Design review of an antibody Fv against a reactive intermediate/imine deaminase

The target was a reactive intermediate/imine deaminase from Actinomycetota.

Target sequence, possibly a single domain of the protein: MAEFITEGPGVPPAAGPYSAGVVSGDLCFLSGQIALDPDGAGLVGATTAEQIRQALRNLFAVAAAGGFAANEVVLINVLLTDVGDFPVVNDAYAAELPDGHRPARMTFQAAALPLGAKVEVQGFARHA

Starting Fv, numbered sequentially along each chain: VH: EVQLVESGGGLVQPGGSLRLSCAASGFDFSSSYMHWVRQAPGKGLEWVAYIFPYSGSTYYADSVKGRFTISADTSKNTAYLQMNSLRAEDTAVYYCARAAFQPGTRHLDYWGQGTLVTVSS VL: DIQMTQSPSSLSASVGDRVTITCRASQSSVKDVAWYQQKPGKAPKLLIYSTSTLQSGVPSRFSGSRSGTDFTLTISSLQPEDFATYYCQQLRNRRITFGQGTKVEIK

Co-folded model of the target and the binder:
């Protein structure tokens, strides 16, 4: 039986034909997150570095709402509007991960992201 | 240039229904937060609800949850407030107001002129 | 829920006076405050956002500040056109709350 994650501490509201995450057994499918402010105050941060930090916090908040720890997120896809931000992304991304945790990752440039976001992250978690 | 125009206010009996409209122009409606704020005669401001039309996300004050529904039609740049099961305490001037989609924006920078709703036997 | 308690509820002052209105947040988690001016029969008008930033077109005699959970609107030299009711406002957890208002009357 699938469990749909639509709310929780730090989870931005989803309003459309998707859930923030879906739990199926030991697996959690995490929808893409941009740097939405959980308070409903637009995007957090003007730079890609600031935005990826909030986007990752949103992703981990969804995982937590589904009962998955941050170190159980085993894949993170990173979408950028400017792949030239790759070095800045790496520093900010590493700062948000649990110590020693290195998920699989794909990074690529998108033509555009929702609401003028500079970065979007999507992920997948699994209980150990 | 930014304009918000409320309409649909009037006299209604307790238990009745009324639909307010907020026609917006001069800005990107779909990517702005649209709010309803009311003010009972001689009283302060009370926040009612918001919608983010881009995502359809909504949130309501406890005093109206379950009775009021906020919605938006992005093709008409219009937000709506459907008010059901109206009570005397819902009597107020209803304003629509906008919060821009900008980093850290927690304020309402543009307000309409308001539309009066009177709930009376 | 975060409550915003304004004081005083009303005051009378003379032109040229320094006027201070305080808004106290019930929780330290409040991020920042906006201030609105409302004249009789009119919609509220934004004066200050992000606690201390003046909205475009607002006279420099208006200022905002914060100390802990106390947020303050100051009018450095009250003018006749400043007769109005003033409201503070915060946003957290998708909920907006307003203070109950402070009515400023010119003597």

All structures and effects on binding were computed, not measured, with each outcome reflecting how a prediction model judged the interface.

The first round made the edit heavy F101→N in CDR-H3, where the phenylalanine lay against target L36, G42, L43 and L115. The result was a large predicted loss in binding, and the starting design remained the baseline. The variant could not be placed reliably on the target, so its contacts were unknown. Asparagine is small and polar, and it probably could not cover this leucine-rich patch as the nonpolar ring had.

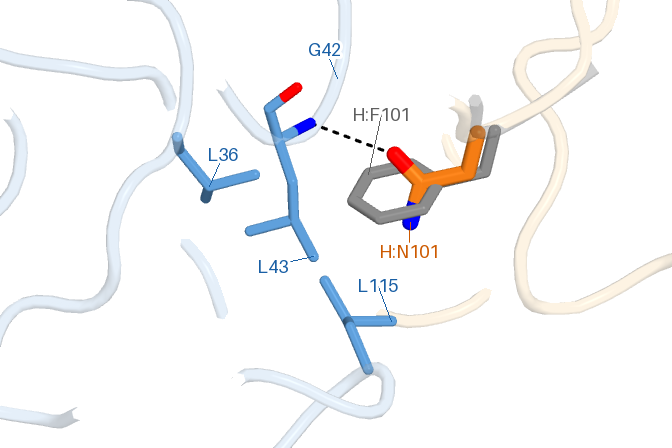
Heavy F101→N with target L36, G42, L43 and L115, showing the old side chain in gray, the new one in orange and the target residues in blue. In every panel, a dashed line is a polar contact in that particular model; the discussion ignores those that don't recur across predictions.

Round two tried heavy S57→K in CDR-H2, replacing a serine that touched target P13. This edit was predicted to impair binding severely and was dropped. No dependable model of the complex emerged. A long, charged lysine may have been hard to accommodate where a small side chain had met the proline ring, which offers no complementary charge.

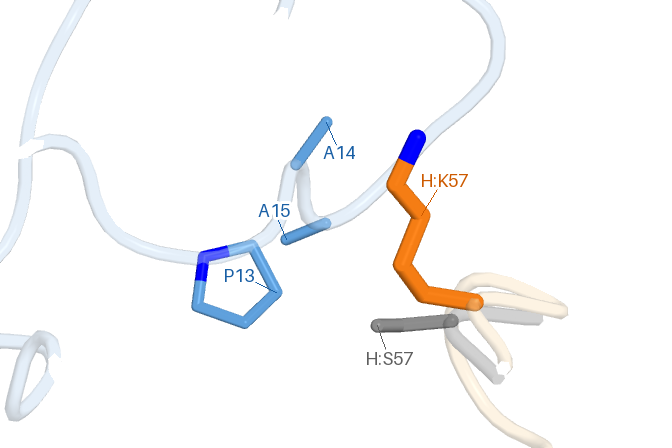
Heavy S57→K beside target P13, A14 and A15.

In round three, heavy S31→I changed a CDR-H1 serine that only grazed target L115. Predicted binding was essentially unchanged, and the baseline stood. The isoleucine did settle against L115, a reasonable pairing of aliphatic side chains. However, heavy F52, Y54 and F101 already contacted that leucine, so there may have been little to gain from covering it further.

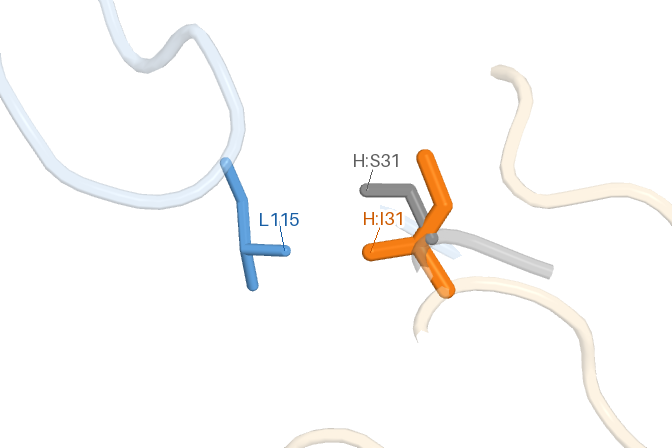
Heavy S31→I beside target L115.

Round four introduced heavy A99→R in CDR-H3, where the alanine had no consistent contact with the target. The edit brought a predicted gain and became part of the baseline. The arginine formed a hydrogen bond to the backbone of target G40, and heavy Y33 gained a hydrogen bond to the backbone of the same residue. Glycine leaves its main chain accessible, and arginine carries hydrogen-bond donors at the end of a long arm. The gain plausibly came from reaching a polar group that alanine could neither reach nor bond with.

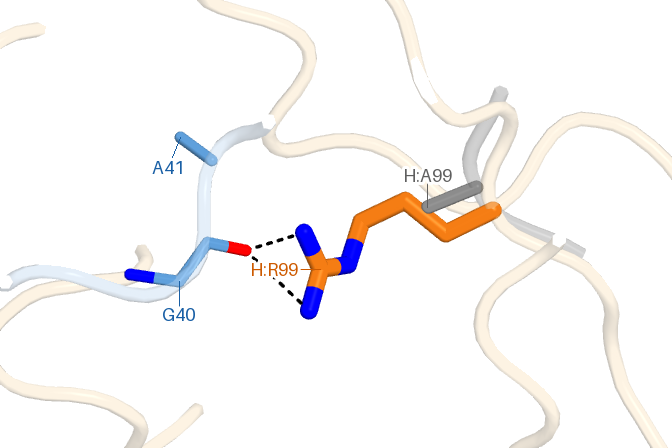
Heavy A99→R with target G40 and A41.

Heavy R106→L followed in round five. This CDR-H3 arginine made salt bridges with target D37 and D39 and rested against D39 and A41. A large predicted loss resulted, so the arginine stayed. The variant had no trustworthy bound arrangement to inspect, but leucine cannot form salt bridges. The likeliest explanation was that this acidic stretch of the target loop needed a positive partner at this position.

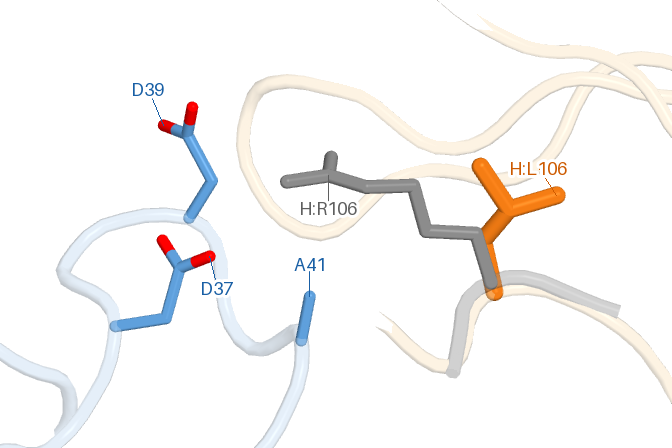
Heavy R106→L with target D37, D39 and A41.

Round six tested heavy F101→Y, adding a hydroxyl to the ring that contacted target L36, G42, L43 and L115. Binding was predicted to suffer greatly, and the edit was not kept. The modelling did not settle on a credible complex. Because tyrosine retains the aromatic ring, the result suggested that the site had either no room for the hydroxyl or no partner to compensate for burying it among leucines.

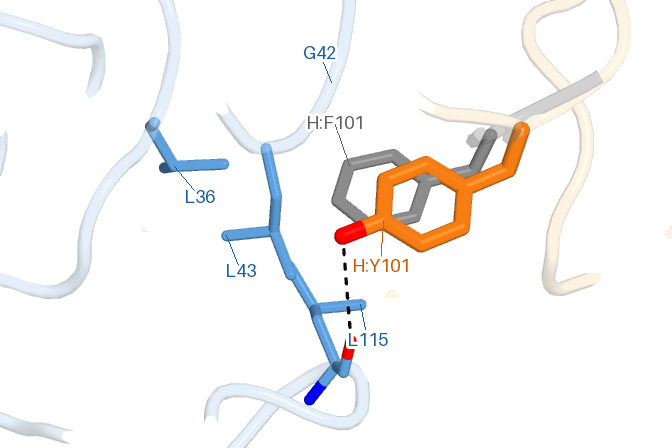
Heavy F101→Y among target L36, G42, L43 and L115.

In round seven the edit was heavy P103→A, at a CDR-H3 proline that lightly brushed target A41, L43 and G45. It made no appreciable difference to predicted binding, and the baseline kept its proline. The alanine retained only a faint contact with L43, while the bonding around it shifted. Main-chain hydrogen bonds appeared from heavy F101 and G104 to target L43 and from heavy T105 to target A41. Meanwhile, heavy G104 lost its main-chain bond to A41, and heavy Y33 lost both its hydrogen bond and its packing with target G40. Removing the proline's constraint apparently let the loop trade one set of interactions for another of similar worth.

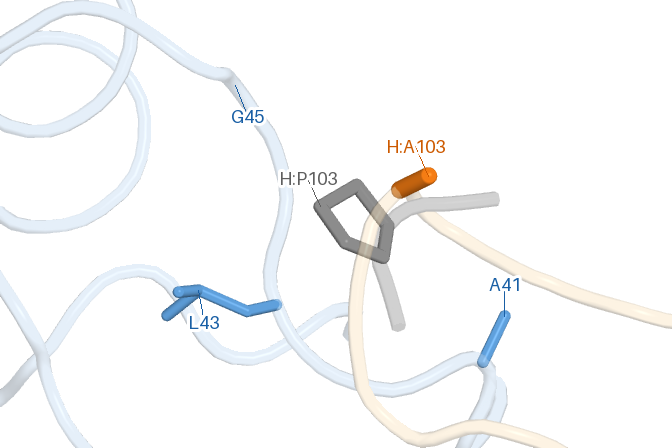
Heavy P103→A with target A41, L43 and G45.

Round eight made the edit heavy Y59→R in CDR-H2, where the tyrosine leaned on target P13. The prediction came out about level with the baseline, which was retained. The arginine gave up the proline contact and only just reached target E7, without forming a salt bridge. Around target D39, light L91 gained a packing contact, heavy R106 lost one, and the hydrogen bond from the light R94 backbone changed form. Heavy Y33 also lost its bond to the backbone of target G42. These changes may have offset one another, and merely bringing a positive charge near a glutamate gave no evident benefit.

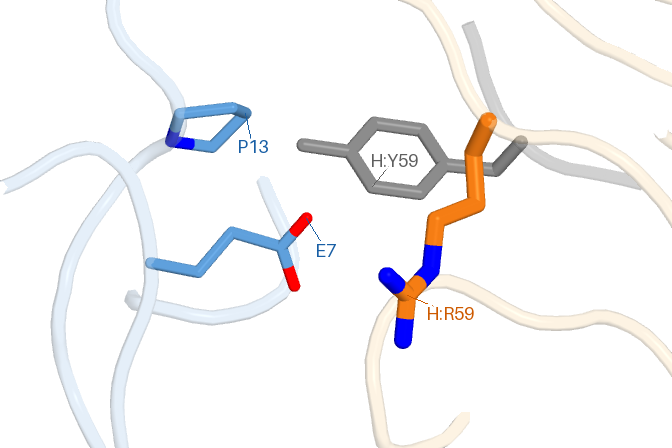
Heavy Y59→R with target E7 and P13.

Round nine put a larger ring in CDR-H3 with heavy F101→W, at the phenylalanine seated against target L36, G42, L43 and L115. The outcome was a large predicted loss, and phenylalanine was retained. Tryptophan touched all the same residues and added a hydrogen bond to the L115 backbone, while light R94 lost its packing against target D39. Those contacts did not explain a loss of this size. The bulkier ring may have strained the fit in a way that an added hydrogen bond could not repay.

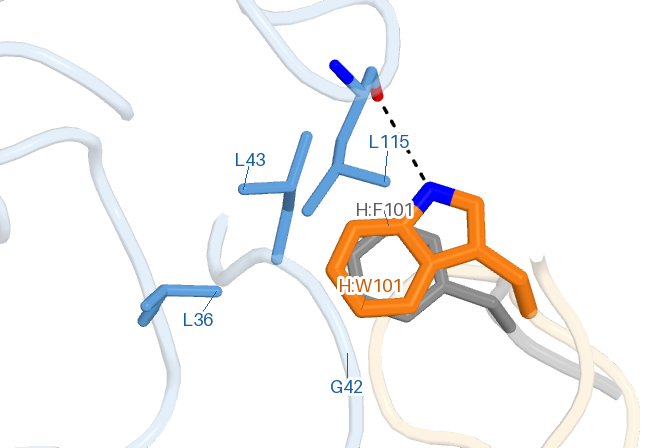
Heavy F101→W among target L36, G42, L43 and L115.

Heavy R99→Y, in round ten, replaced the arginine adopted earlier, which was hydrogen-bonded to the backbone of target G40. It was predicted to impair binding sharply, and R99 remained in the baseline. The variant's position on the target was too uncertain to yield contacts. Loss of the hydrogen bond alone seemed an insufficient reason, since the starting design had formed a modelled interface with alanine here. More likely, the broad, rigid ring did not fit a space that could hold either a small residue or a flexible one.

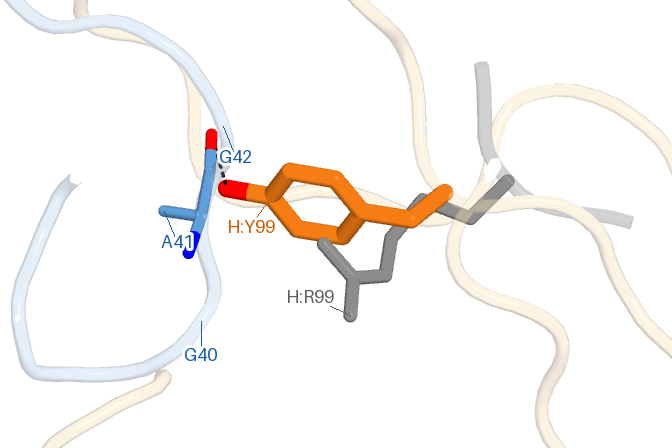
Heavy R99→Y with target G40, A41 and G42.

Round eleven tried heavy P53→T, at a CDR-H2 proline that made no lasting contact with the target. This edit was predicted to improve binding, and the baseline now carried both heavy T53 and R99. The threonine had no stable target contact either, but its neighbor, heavy Y54, came to rest against target A15. The benefit was therefore probably indirect. Proline restricts the backbone, and replacing it may have let the loop present Y54 more favorably.

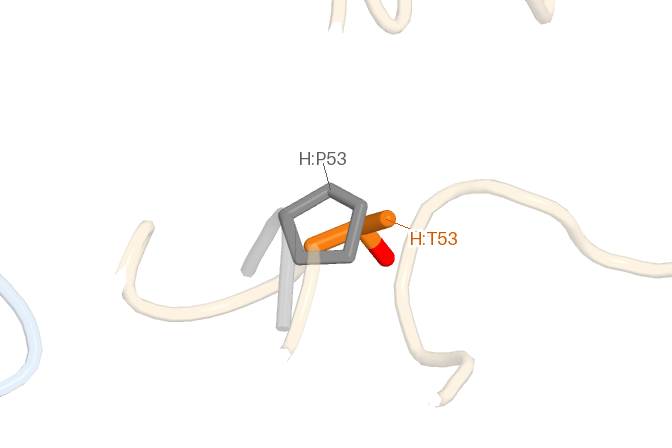
Heavy P53→T, with no target residue near enough to be drawn.

In round twelve, heavy S55→P altered a serine in the same loop that sat against target A15. The edit produced a large predicted loss and was set aside. No reliable binding geometry was found for the variant. Proline removes the backbone NH and limits the turns a chain can make, so it may have distorted the tip of CDR-H2 where it approached the target.

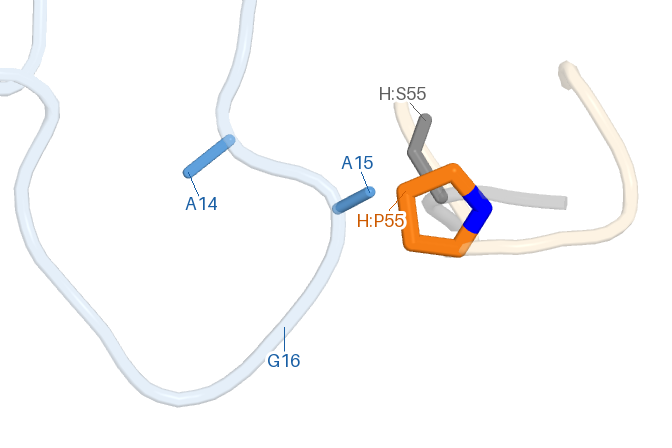
Heavy S55→P, with the variant overlaid on the earlier design's pose beside target A14, A15 and G16.

Round thirteen moved to CDR-L3 with light R94→Y. The arginine lay against target D39, and the two residues shared a hydrogen bond between their backbones. Predicted binding fell steeply, leaving the baseline as it was. The tyrosine kept that bond, contacted target P13, P38, D39 and G40, and added a hydrogen bond to the P38 backbone. Heavy Y59 also picked up a contact with P13. However, heavy Y33, Y54 and S57 lost their packing against target G40, A15 and P13, respectively. The ring seemed to make its local contacts at the expense of the heavy chain's fit, and removing a positive charge near the acidic loop may have added to the cost.

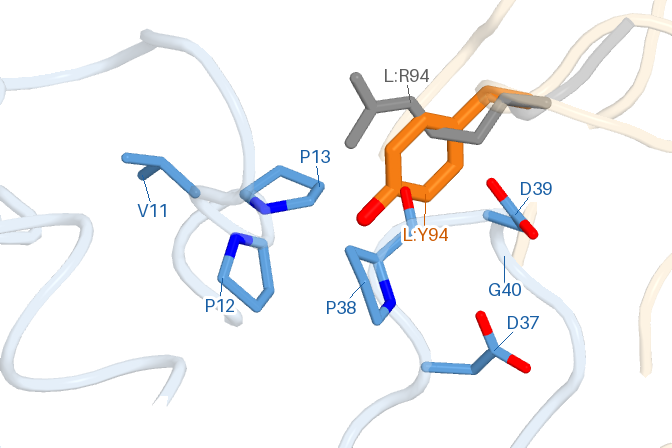
Light R94→Y with nearby target residues including P13, P38, D39 and G40.

Light R94→W was the edit in round fourteen, again replacing the arginine that touched target D39 and bonded to its backbone. This was a predicted loss, though a smaller one than with tyrosine, and it was not carried forward. The tryptophan made only glancing contact with target V11, P38 and D39, and the main-chain bond to D39 was gone. Heavy S57 gained a hydrogen bond to the backbone of target A14 but came away from P13, heavy Y54 came away from A15, and heavy Y33 lost its bond to G42. Both aromatic replacements thus removed the charge and disturbed the same CDR-H2 contacts, so either effect could have contributed.

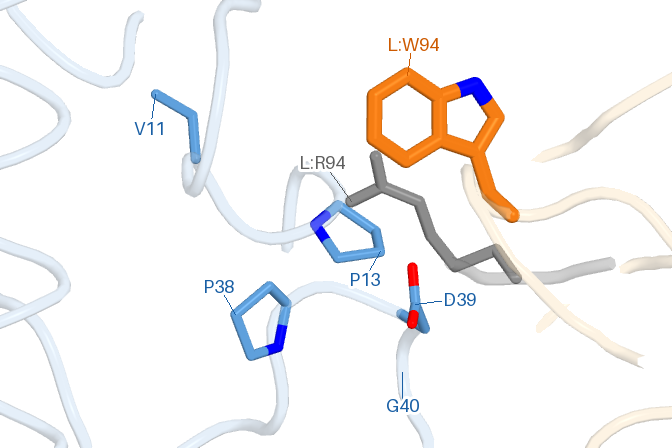
Light R94→W with target V11, P13, P38, D39 and G40.

Round fifteen tested heavy F101→I, putting a branched aliphatic side chain in place of the ring that met target L36, G42, L43 and L115. The edit was predicted to impair binding greatly, and the baseline was unchanged. The complex could not be modelled with enough certainty to assign new contacts. Isoleucine is hydrophobic but shorter than phenylalanine and branched close to the backbone. Together with the asparagine, tyrosine and tryptophan results, this suggested that the site depended on size and shape as well as nonpolar character.

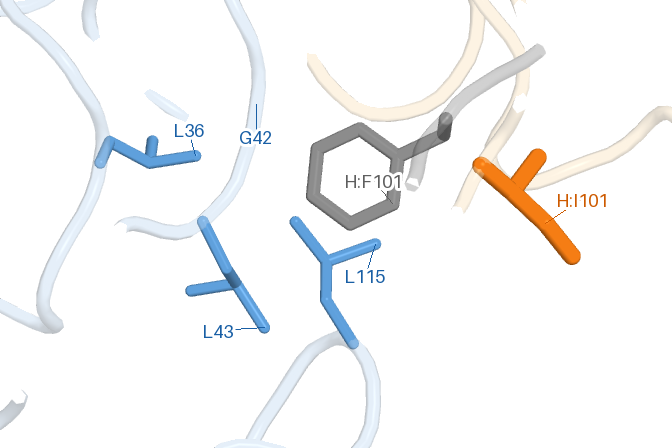
Heavy F101→I among target L36, G42, L43 and L115.

The best design overall was the baseline carrying heavy A99→R and heavy P53→T. It showed a large predicted gain over the starting design, although confidence in its modelled interface was only moderate.

Final sequence: VH: EVQLVESGGGLVQPGGSLRLSCAASGFDFSSSYMHWVRQAPGKGLEWVAYIFTYSGSTYYADSVKGRFTISADTSKNTAYLQMNSLRAEDTAVYYCARRAFQPGTRHLDYWGQGTLVTVSS VL: DIQMTQSPSSLSASVGDRVTITCRASQSSVKDVAWYQQKPGKAPKLLIYSTSTLQSGVPSRFSGSRSGTDFTLTISSLQPEDFATYYCQQLRNRRITFGQGTKVEIK

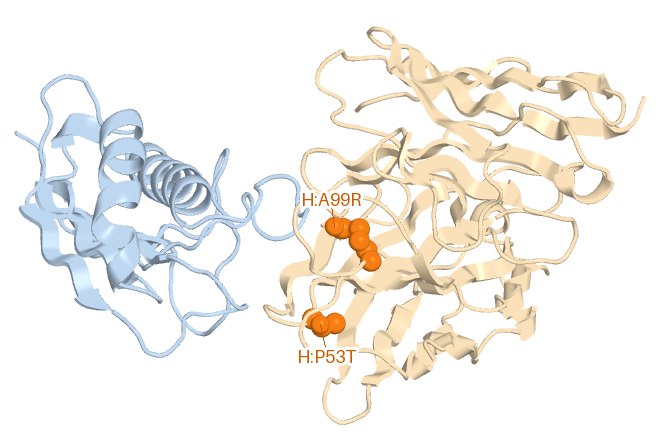
The whole final complex, with the target in pale blue, the binder in pale orange and the side chains that differ from the start as orange spheres.

Taken together, the predictions favored a binder that matched both the target's leucine patch and its acidic, glycine-containing loop. The patch formed by target L36, L43 and L115 was best served by phenylalanine at heavy 101, with heavy F52 and Y54 also against L115. Target D37 and D39 called for positive partners. Arginine was preferred to the alternatives tried at heavy 106 and light 94, while light R92 supplied a salt bridge and light N93 a backbone hydrogen bond, neither tested by an edit. The backbone at target G40 and G42 was met by hydrogen-bonding side chains, namely heavy Y33 and a long, flexible arginine at heavy 99. Near target P13 and A15, the predictions favored keeping the small serines at heavy 55 and 57 and having threonine rather than proline at heavy 53.

The predictions disfavored every replacement tried for heavy F101, aromatic rings at heavy 99 or light 94, leucine at heavy 106, lysine at heavy 57 and proline at heavy 55. The edits at heavy 31, 59 and 103 were tolerated but offered no advantage. New contacts at an edited residue were a poor guide by themselves, and the predicted gains came from positions that had no stable hold on the target, where an edit could add an interaction while leaving the central hydrophobic and charged contacts in place.